Designing a nanobody against a DUF6265 protein

Our target is a DUF6265 domain-containing protein from Sphingomonadales: MTHPAPAQTVEGLGWLAGDWAELRGELLTEESWMPPRGGMLIGMNRAGTAERVAMFEFMRIAAGEGGRLALHVQPRGAPASAFPATAFTQNSITFENAAHDYPQRIRYWREGEVLMAEISLADGSKPFRWRFERKR

Our starting nanobody, numbered sequentially along its chain, is: QVQLVESGGGLVQPGGSLRLSCAASGFTISDQIMYWVRQAPGKGPEWLSHMSFSGTPIKYTDSVKGRFTISRDNAKNTLYLQMNSLKPDDTAVYYCVAYDITEYFAVYWGQGTQVTVSS

Predicted structure:
């Protein structure tokens, strides 16, 4: 325990780790994040109904060469799109890529035991949110 | 090309009614999760109600529950919002929003229709 987590490292993102789900009518969205280790968080998302997966993706959060965190998303395993981190606090993080058509901004934050996720344009317009609860 | 076009807004007195329509093209609305969202000046978006692609469940935020009804007509590819007992606090731009869970982050917003409730 000789190395405190720096403000710009994945170790400050332990609040994201867990197995999360949101049920919205028939739509079940599941998101899982391994705890930070070795400079990386690894995650996955699956969305669909009880009978059919409609979408899945793999994700990772890691620092690039300049030390800035970025979210890398691989929908259906496609090559990664990167969203550099632009802001974070003790329990929130914002990732942005203005060159992406939609979304341009991806935010995660905690509200107590709930994990919030939001996508939008860079200015916050056209938002869409998930309210994830921990799976049992 | 996916397009959502809202209509039916306007100026109405308190206690009045309006029916909003959202005509969709470029996709089939019964294949998507459809939402009504409003945004008042200076406020963030408020998600009023949604309808899943199977037509269930329908949910309403507390501020409109009992006064607003979401519905759709699949043959016309159109989503509706029936708004009754309108109040000045209902003044906003109203949007329909589609979420296509089969595409990577495929969220589509209409251009909106203005509803103004004042005497």
């Amino acid at each position: 325990m000789t190395h405190p987590a720096p403000a710009q490292t994945v170790e400050g993102l332990g609040w994201l780790a867990g197995d999360w789900a949101e049920l919205r009518g028939e739509l079940l969205t599941e998101e899982s994040w391994m705890p930070p280790r070795g400079g990386m968080l690894i995650g996955m998302n699956r969305a669909g109904t009880a009978e059919r997966v409609a979408m899945f993706e793999f994700m990772r959060i890691a620092a690039g060469e300049g030390g800035r965190l970025a979210l890398h998303v691989q929908p259906r395993g496609a090559p990664a799109s990167a969203f550099p981190a632009t802001a974070f606090t003790q329990n929130s993080i914002t990732f942005e890529n203005a060159a992406h058509d939609y979304p341009q901004r991806i935010r995660y934050w905690r509200e107590g035991e709930v994990l919030m996720a939001e996508i939008s344009l860079a200015d916050g317009s056209k938002p869409f949110r998930w309210r994830f609860e921990r799976k049992r | 090309q996916v397009q959502l076009v809202e209509s039916g807004g306007g100026l109405v007195q308190p206690g009045g009614s309006l029916r909003l329509s959202c005509a969709a093209s470029g996709f089939t609305i019964s294949d998507q999760i459809m939402y009504w969202v409003r945004q008042a000046p200076g406020k963030g978006p408020e998600w009023l109600s949604h309808m899943s692609f199977s037509g269930t469940p329908i949910k309403y935020t507390d501020s409109v529950k009992g006064r607003f009804t979401i519905s759709r007509d699949n043959a016309k590819n159109t989503l509706y919002l029936q708004m009754n007992s309108l109040k000045p606090d209902d003044t906003a731009v109203y949007y329909c929003v589609a979420y296509d869970i089969t595409e990577y982050f495929a969220v589509y917003w209409g251009q909106g229709t203005q509803v103004t409730v004042s005497s």

Every structure and binding effect we discuss is predicted by computation, and none is measured.

We begin with Y35R/S54R, in the binder's CDR1 and CDR2 loops, and the modeled complex suggests that it greatly loosens binding. In the baseline, our best design so far, Y35 hydrogen-bonds to target R24 and lies against target F128, while S54 hydrogen-bonds to target E26. The variant has no reliable pose. An arginine facing R24 may be repelled, but we cannot separate the two edits.

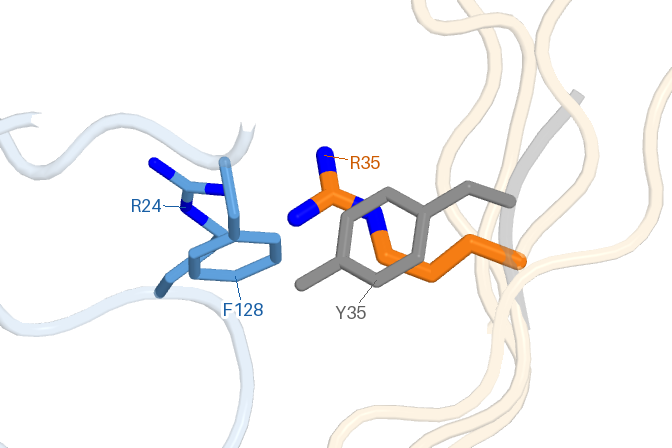
Y35R, with the old side chain in gray, the new one in orange, and target R24 and F128 in blue. These views use one predicted model apiece and draw its polar contacts as dashes; the description keeps to bonds found in a majority of the models.

Next we try Y35N alone, and predicted binding drops. Asparagine can hydrogen-bond, but it is probably too short to replace a ring that touches both target R24 and F128. The model cannot place this variant with confidence.

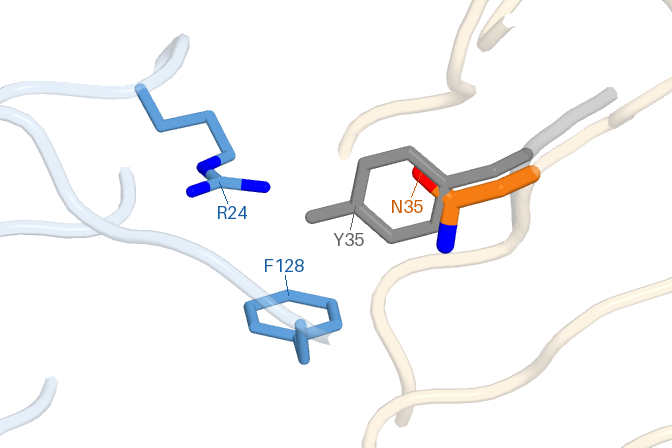
Y35N beside target R24 and F128.

Now take Y104F/V107L, in CDR3. Judged against the baseline, its predicted hold is much looser, and its pose is uncertain. Y104, which rests on target V73 and P75, loses its hydroxyl, and V107, which sits against target Y102 and F128, grows. Leucine may crowd those rings, though either edit could be responsible.

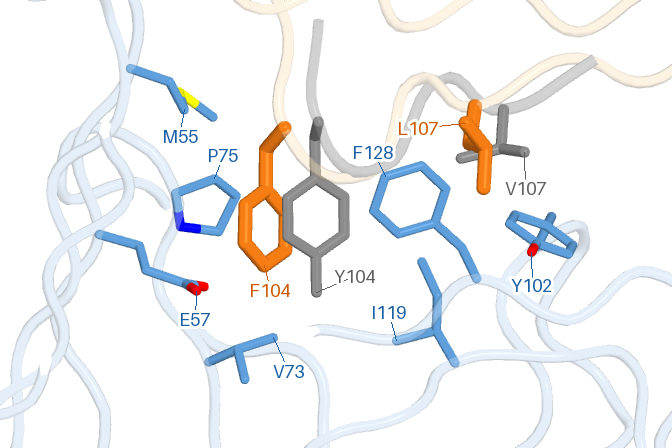
Y104F/V107L among target V73, P75, Y102 and F128.

With S52L/F105Y installed, in CDR2 and CDR3, we expect a roughly equivalent binder. Where S52 only grazes target E26, leucine leans on both G25 and E26. Tyrosine keeps F105's contacts with target P103 and I119, adds W130, and hydrogen-bonds to target E57. The extra contacts bring no clear benefit, so the baseline stays.

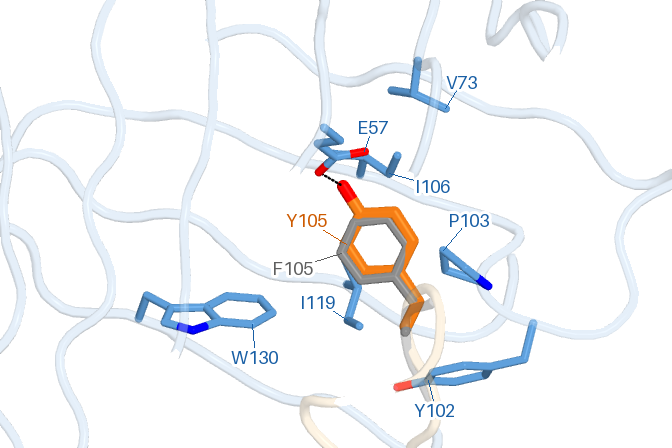
F105Y with target E57, P103, I119 and W130.

For Y104G/V107F, the model suggests greatly loosened binding and offers no dependable pose. Glycine removes the ring that meets target V73 and P75, while phenylalanine adds bulk beside target Y102 and F128. We may be opening a gap in one place and crowding another.

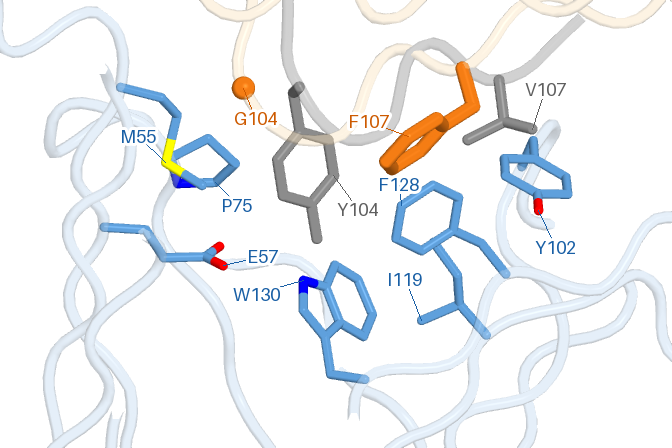
Y104G/V107F near target P75, Y102 and F128.

We try T56D/V107A, and binding falls sharply, according to the model, with no trustworthy pose. T56, in CDR2, lightly touches target E26, so aspartate could bring like charges together. Alanine at 107 may be too small to cover target Y102 and F128.

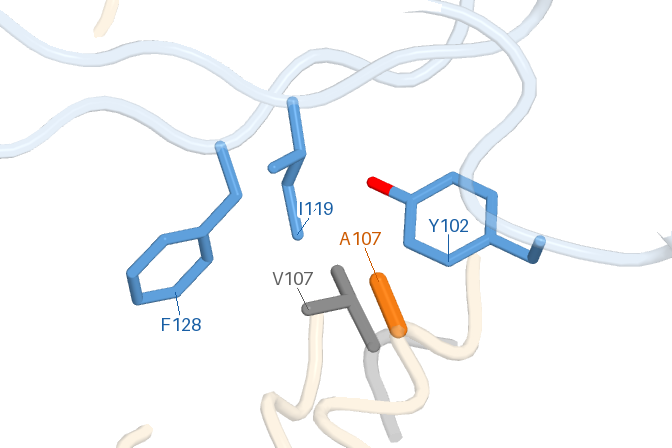
V107A beside target Y102, I119 and F128.

Against the baseline, S52D/F105G has a looser predicted hold, and its placement is unresolved. Aspartate puts an acid near target E26, and glycine strips away the ring lying on target P103 and I119. Repulsion and lost hydrophobic packing are both plausible causes.

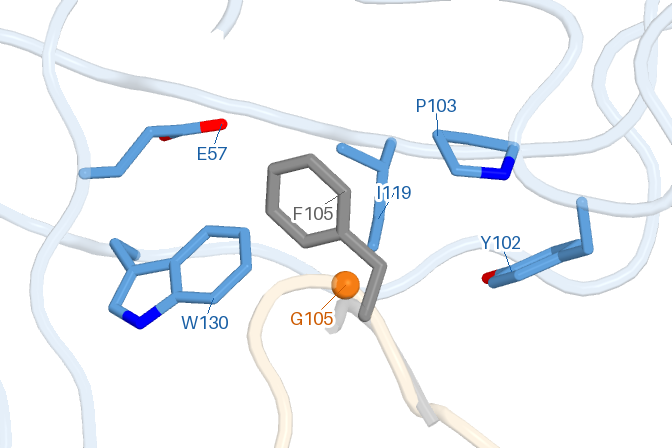
F105G with target P103, I119 and W130.

With F53H in CDR2, the nanobody is predicted to bind about equally well. Phenylalanine rests on target T49, whereas histidine merely brushes target E26. That T49 contact seems to matter little, and we keep the starting design.

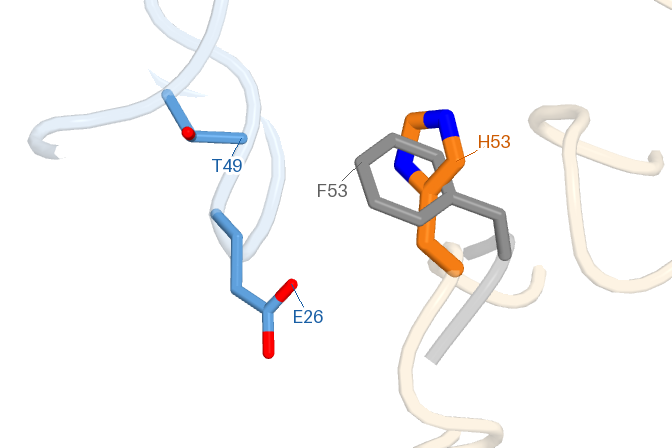
F53H with target E26 and T49.

Turning to Y99Q, in CDR3, the modeled complex suggests tighter binding. Tyrosine touches target L27, F128 and W130, and the smaller, polar glutamine keeps only F128. The contacts alone do not explain the gain, though a slimmer side chain might let the loop settle differently. This variant becomes the baseline.

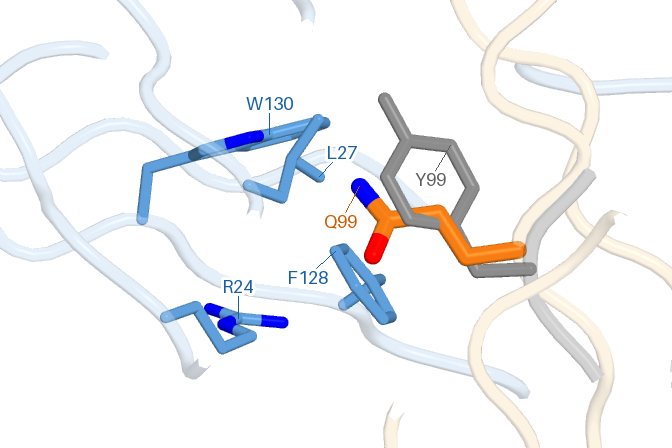
Y99Q among target L27, F128 and W130.

On that background we try Y35L, and computed binding drops steeply, leaving no convincing pose. Leucine is hydrophobic, but offers neither a hydroxyl for target R24 nor a flat ring for target F128. Together with Y35N, this suggests that the site favors tyrosine's combination of reach, shape and hydrogen bonding.

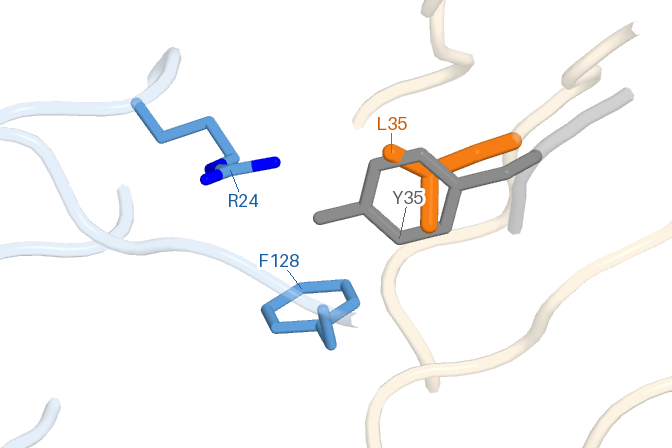
Y35L beside target R24 and F128.

Now consider Y104G by itself, whose modeled hold is looser than the baseline's. In the current baseline, Y104 lies against target M55 and E57, while glycine hardly reaches M55. The binder's neighboring F105 also shifts its contacts, gaining target E57 and losing I106. Position 104 appears to need a side chain to fill this space.

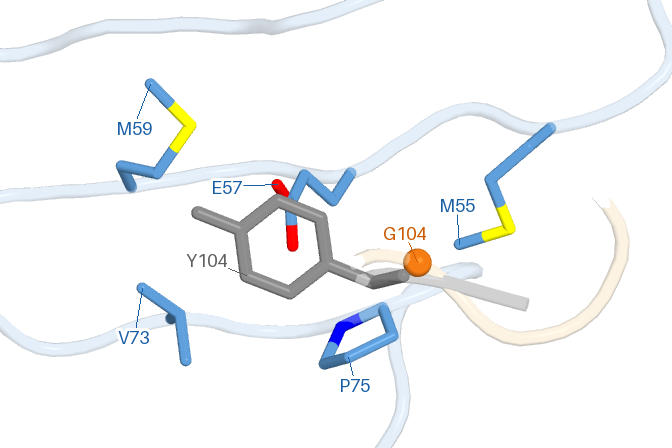
Y104G with target M55, E57 and M59.

With I101V/Y104E installed, both in CDR3, we expect a superior binder. Valine keeps I101's contact with target L27 and gives up A54. Glutamate retains target M55 and E57 and adds V73 and P75, although its negative charge sits close to that of E57. The broader packing may outweigh the repulsion, or valine may supply the gain. We carry both edits forward.

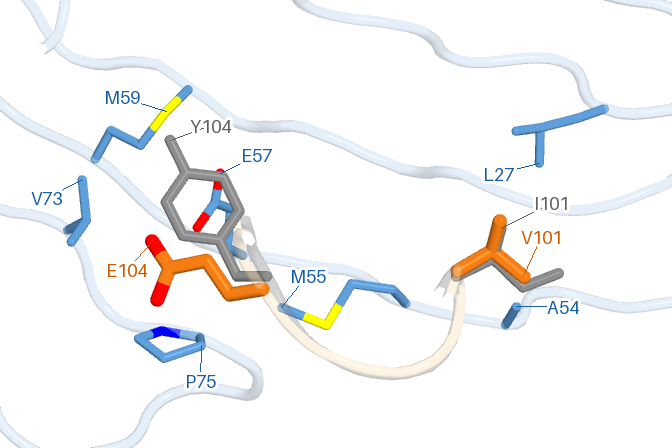
I101V/Y104E among target L27, A54, M55, E57, V73 and P75.

For T102L, also in CDR3, the modeled complex suggests much looser binding. T102 has a backbone hydrogen bond with target R76, whereas leucine only skims target A54 and R76. A side-chain edit can cost a backbone bond, perhaps here because the larger group displaces the loop.

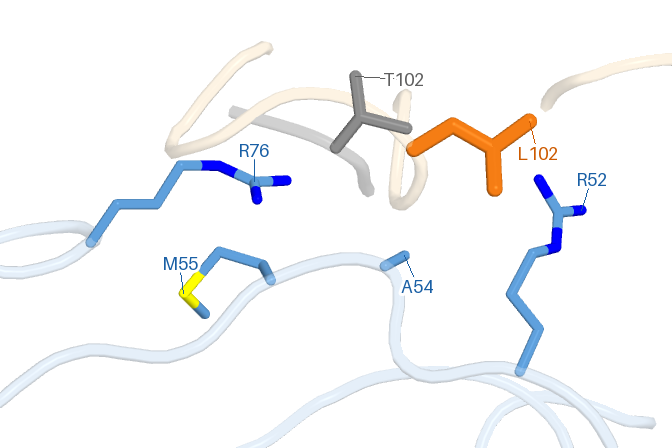
T102L near target A54 and R76.

One residue along, we try E103D, and predicted binding drops. Both acids make only glancing contact with target M55, but the binder's E104 loses its contact with target P75. Shortening this side chain may therefore act indirectly, through its neighbor.

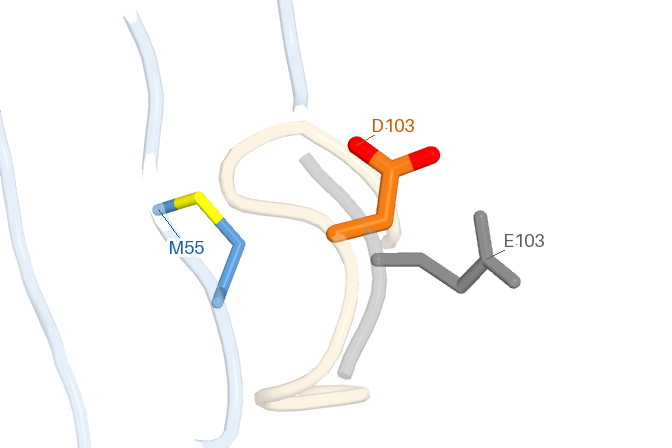
E103D beside target M55.

Back in CDR2, S52R has a far looser predicted hold than the baseline. S52 now hydrogen-bonds to target E26, and arginine instead lies against that glutamate and forms a salt bridge. That looks favorable, so the contacts do not explain the loss. Burying or immobilizing a long, charged side chain may cost more than it returns.

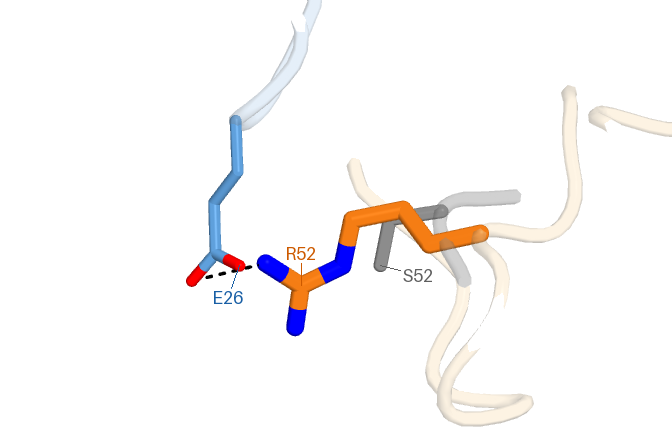
S52R beside target E26.

With I58A/E104R in place, the nanobody is predicted to be a better binder. In CDR2, alanine gives up I58's contact with target G25. At 104, arginine replaces the like-charge pairing with salt bridges to target E31 and E57. It also hydrogen-bonds to target Y108 and lies along N45, M55 and M59 on the target's strands. Charge complementarity is an attractive explanation, although neither edit is tested alone. Both enter the baseline.

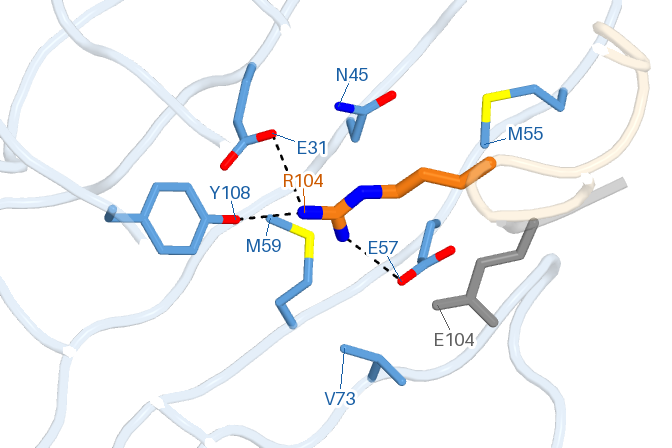
E104R among target E31, N45, M55, E57, M59 and Y108.

For S54V/R104Y, the model suggests greatly loosened binding and finds no reliable pose. Valine cannot make S54's hydrogen bond to target E26, and tyrosine cannot make R104's salt bridges to target E31 and E57. Either loss could contribute, and we keep the baseline.

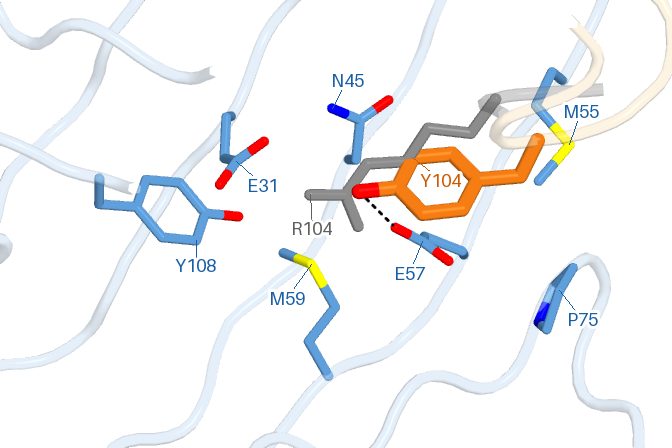
R104Y with target E31, M55, E57 and Y108.

Our best design is therefore I58A/Y99Q/I101V/Y104R, predicted to bind far better than the start, with a confidently modeled interface: QVQLVESGGGLVQPGGSLRLSCAASGFTISDQIMYWVRQAPGKGPEWLSHMSFSGTPAKYTDSVKGRFTISRDNAKNTLYLQMNSLKPDDTAVYYCVAQDVTERFAVYWGQGTQVTVSS

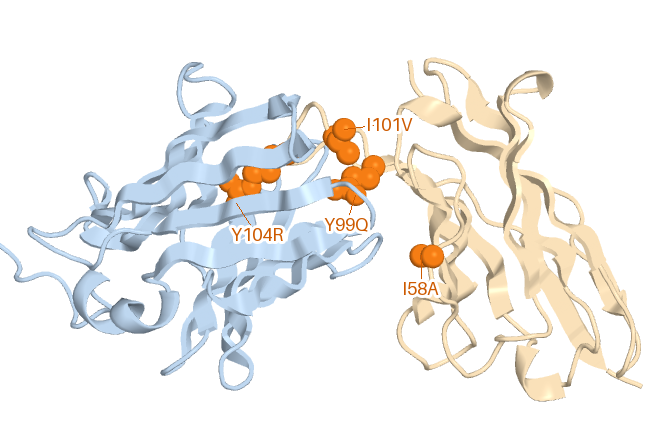
The whole final complex, with the target in pale blue, the binder in pale orange, and side chains that differ from the start as orange spheres.

So what does this target want? The predictions favor a long, positive side chain at binder position 104, reaching target E31 and E57, although that evidence comes from paired edits. They favor tyrosine at 35 against target R24 and F128, glutamine over tyrosine at 99, and threonine at 102, which preserves the backbone bond with target R76. Small hydrogen-bonding serines at 52 and 54 suit target E26, though leucine at 52 is tolerated alongside F105Y.

Around these, the favored design keeps a hydrophobic surface. Its I33 and V101 cover target L27, its aromatic F105 meets target V73, P103, I106 and I119, and its V107 fits against target Y102 and F128. Framework residues P45, W47 and W109 support the target's stretch from K126 to F128.

The predictions argue against replacing binder Y35, and against leucine at 102, aspartate at 103, glycine at 104 and arginine at 52. With less certainty, because the edits come in pairs, they also discourage resizing V107, removing the ring at 105, or placing acids near target E26. Throughout, they seem to reward how well a side chain fits more than how many neighbors it touches.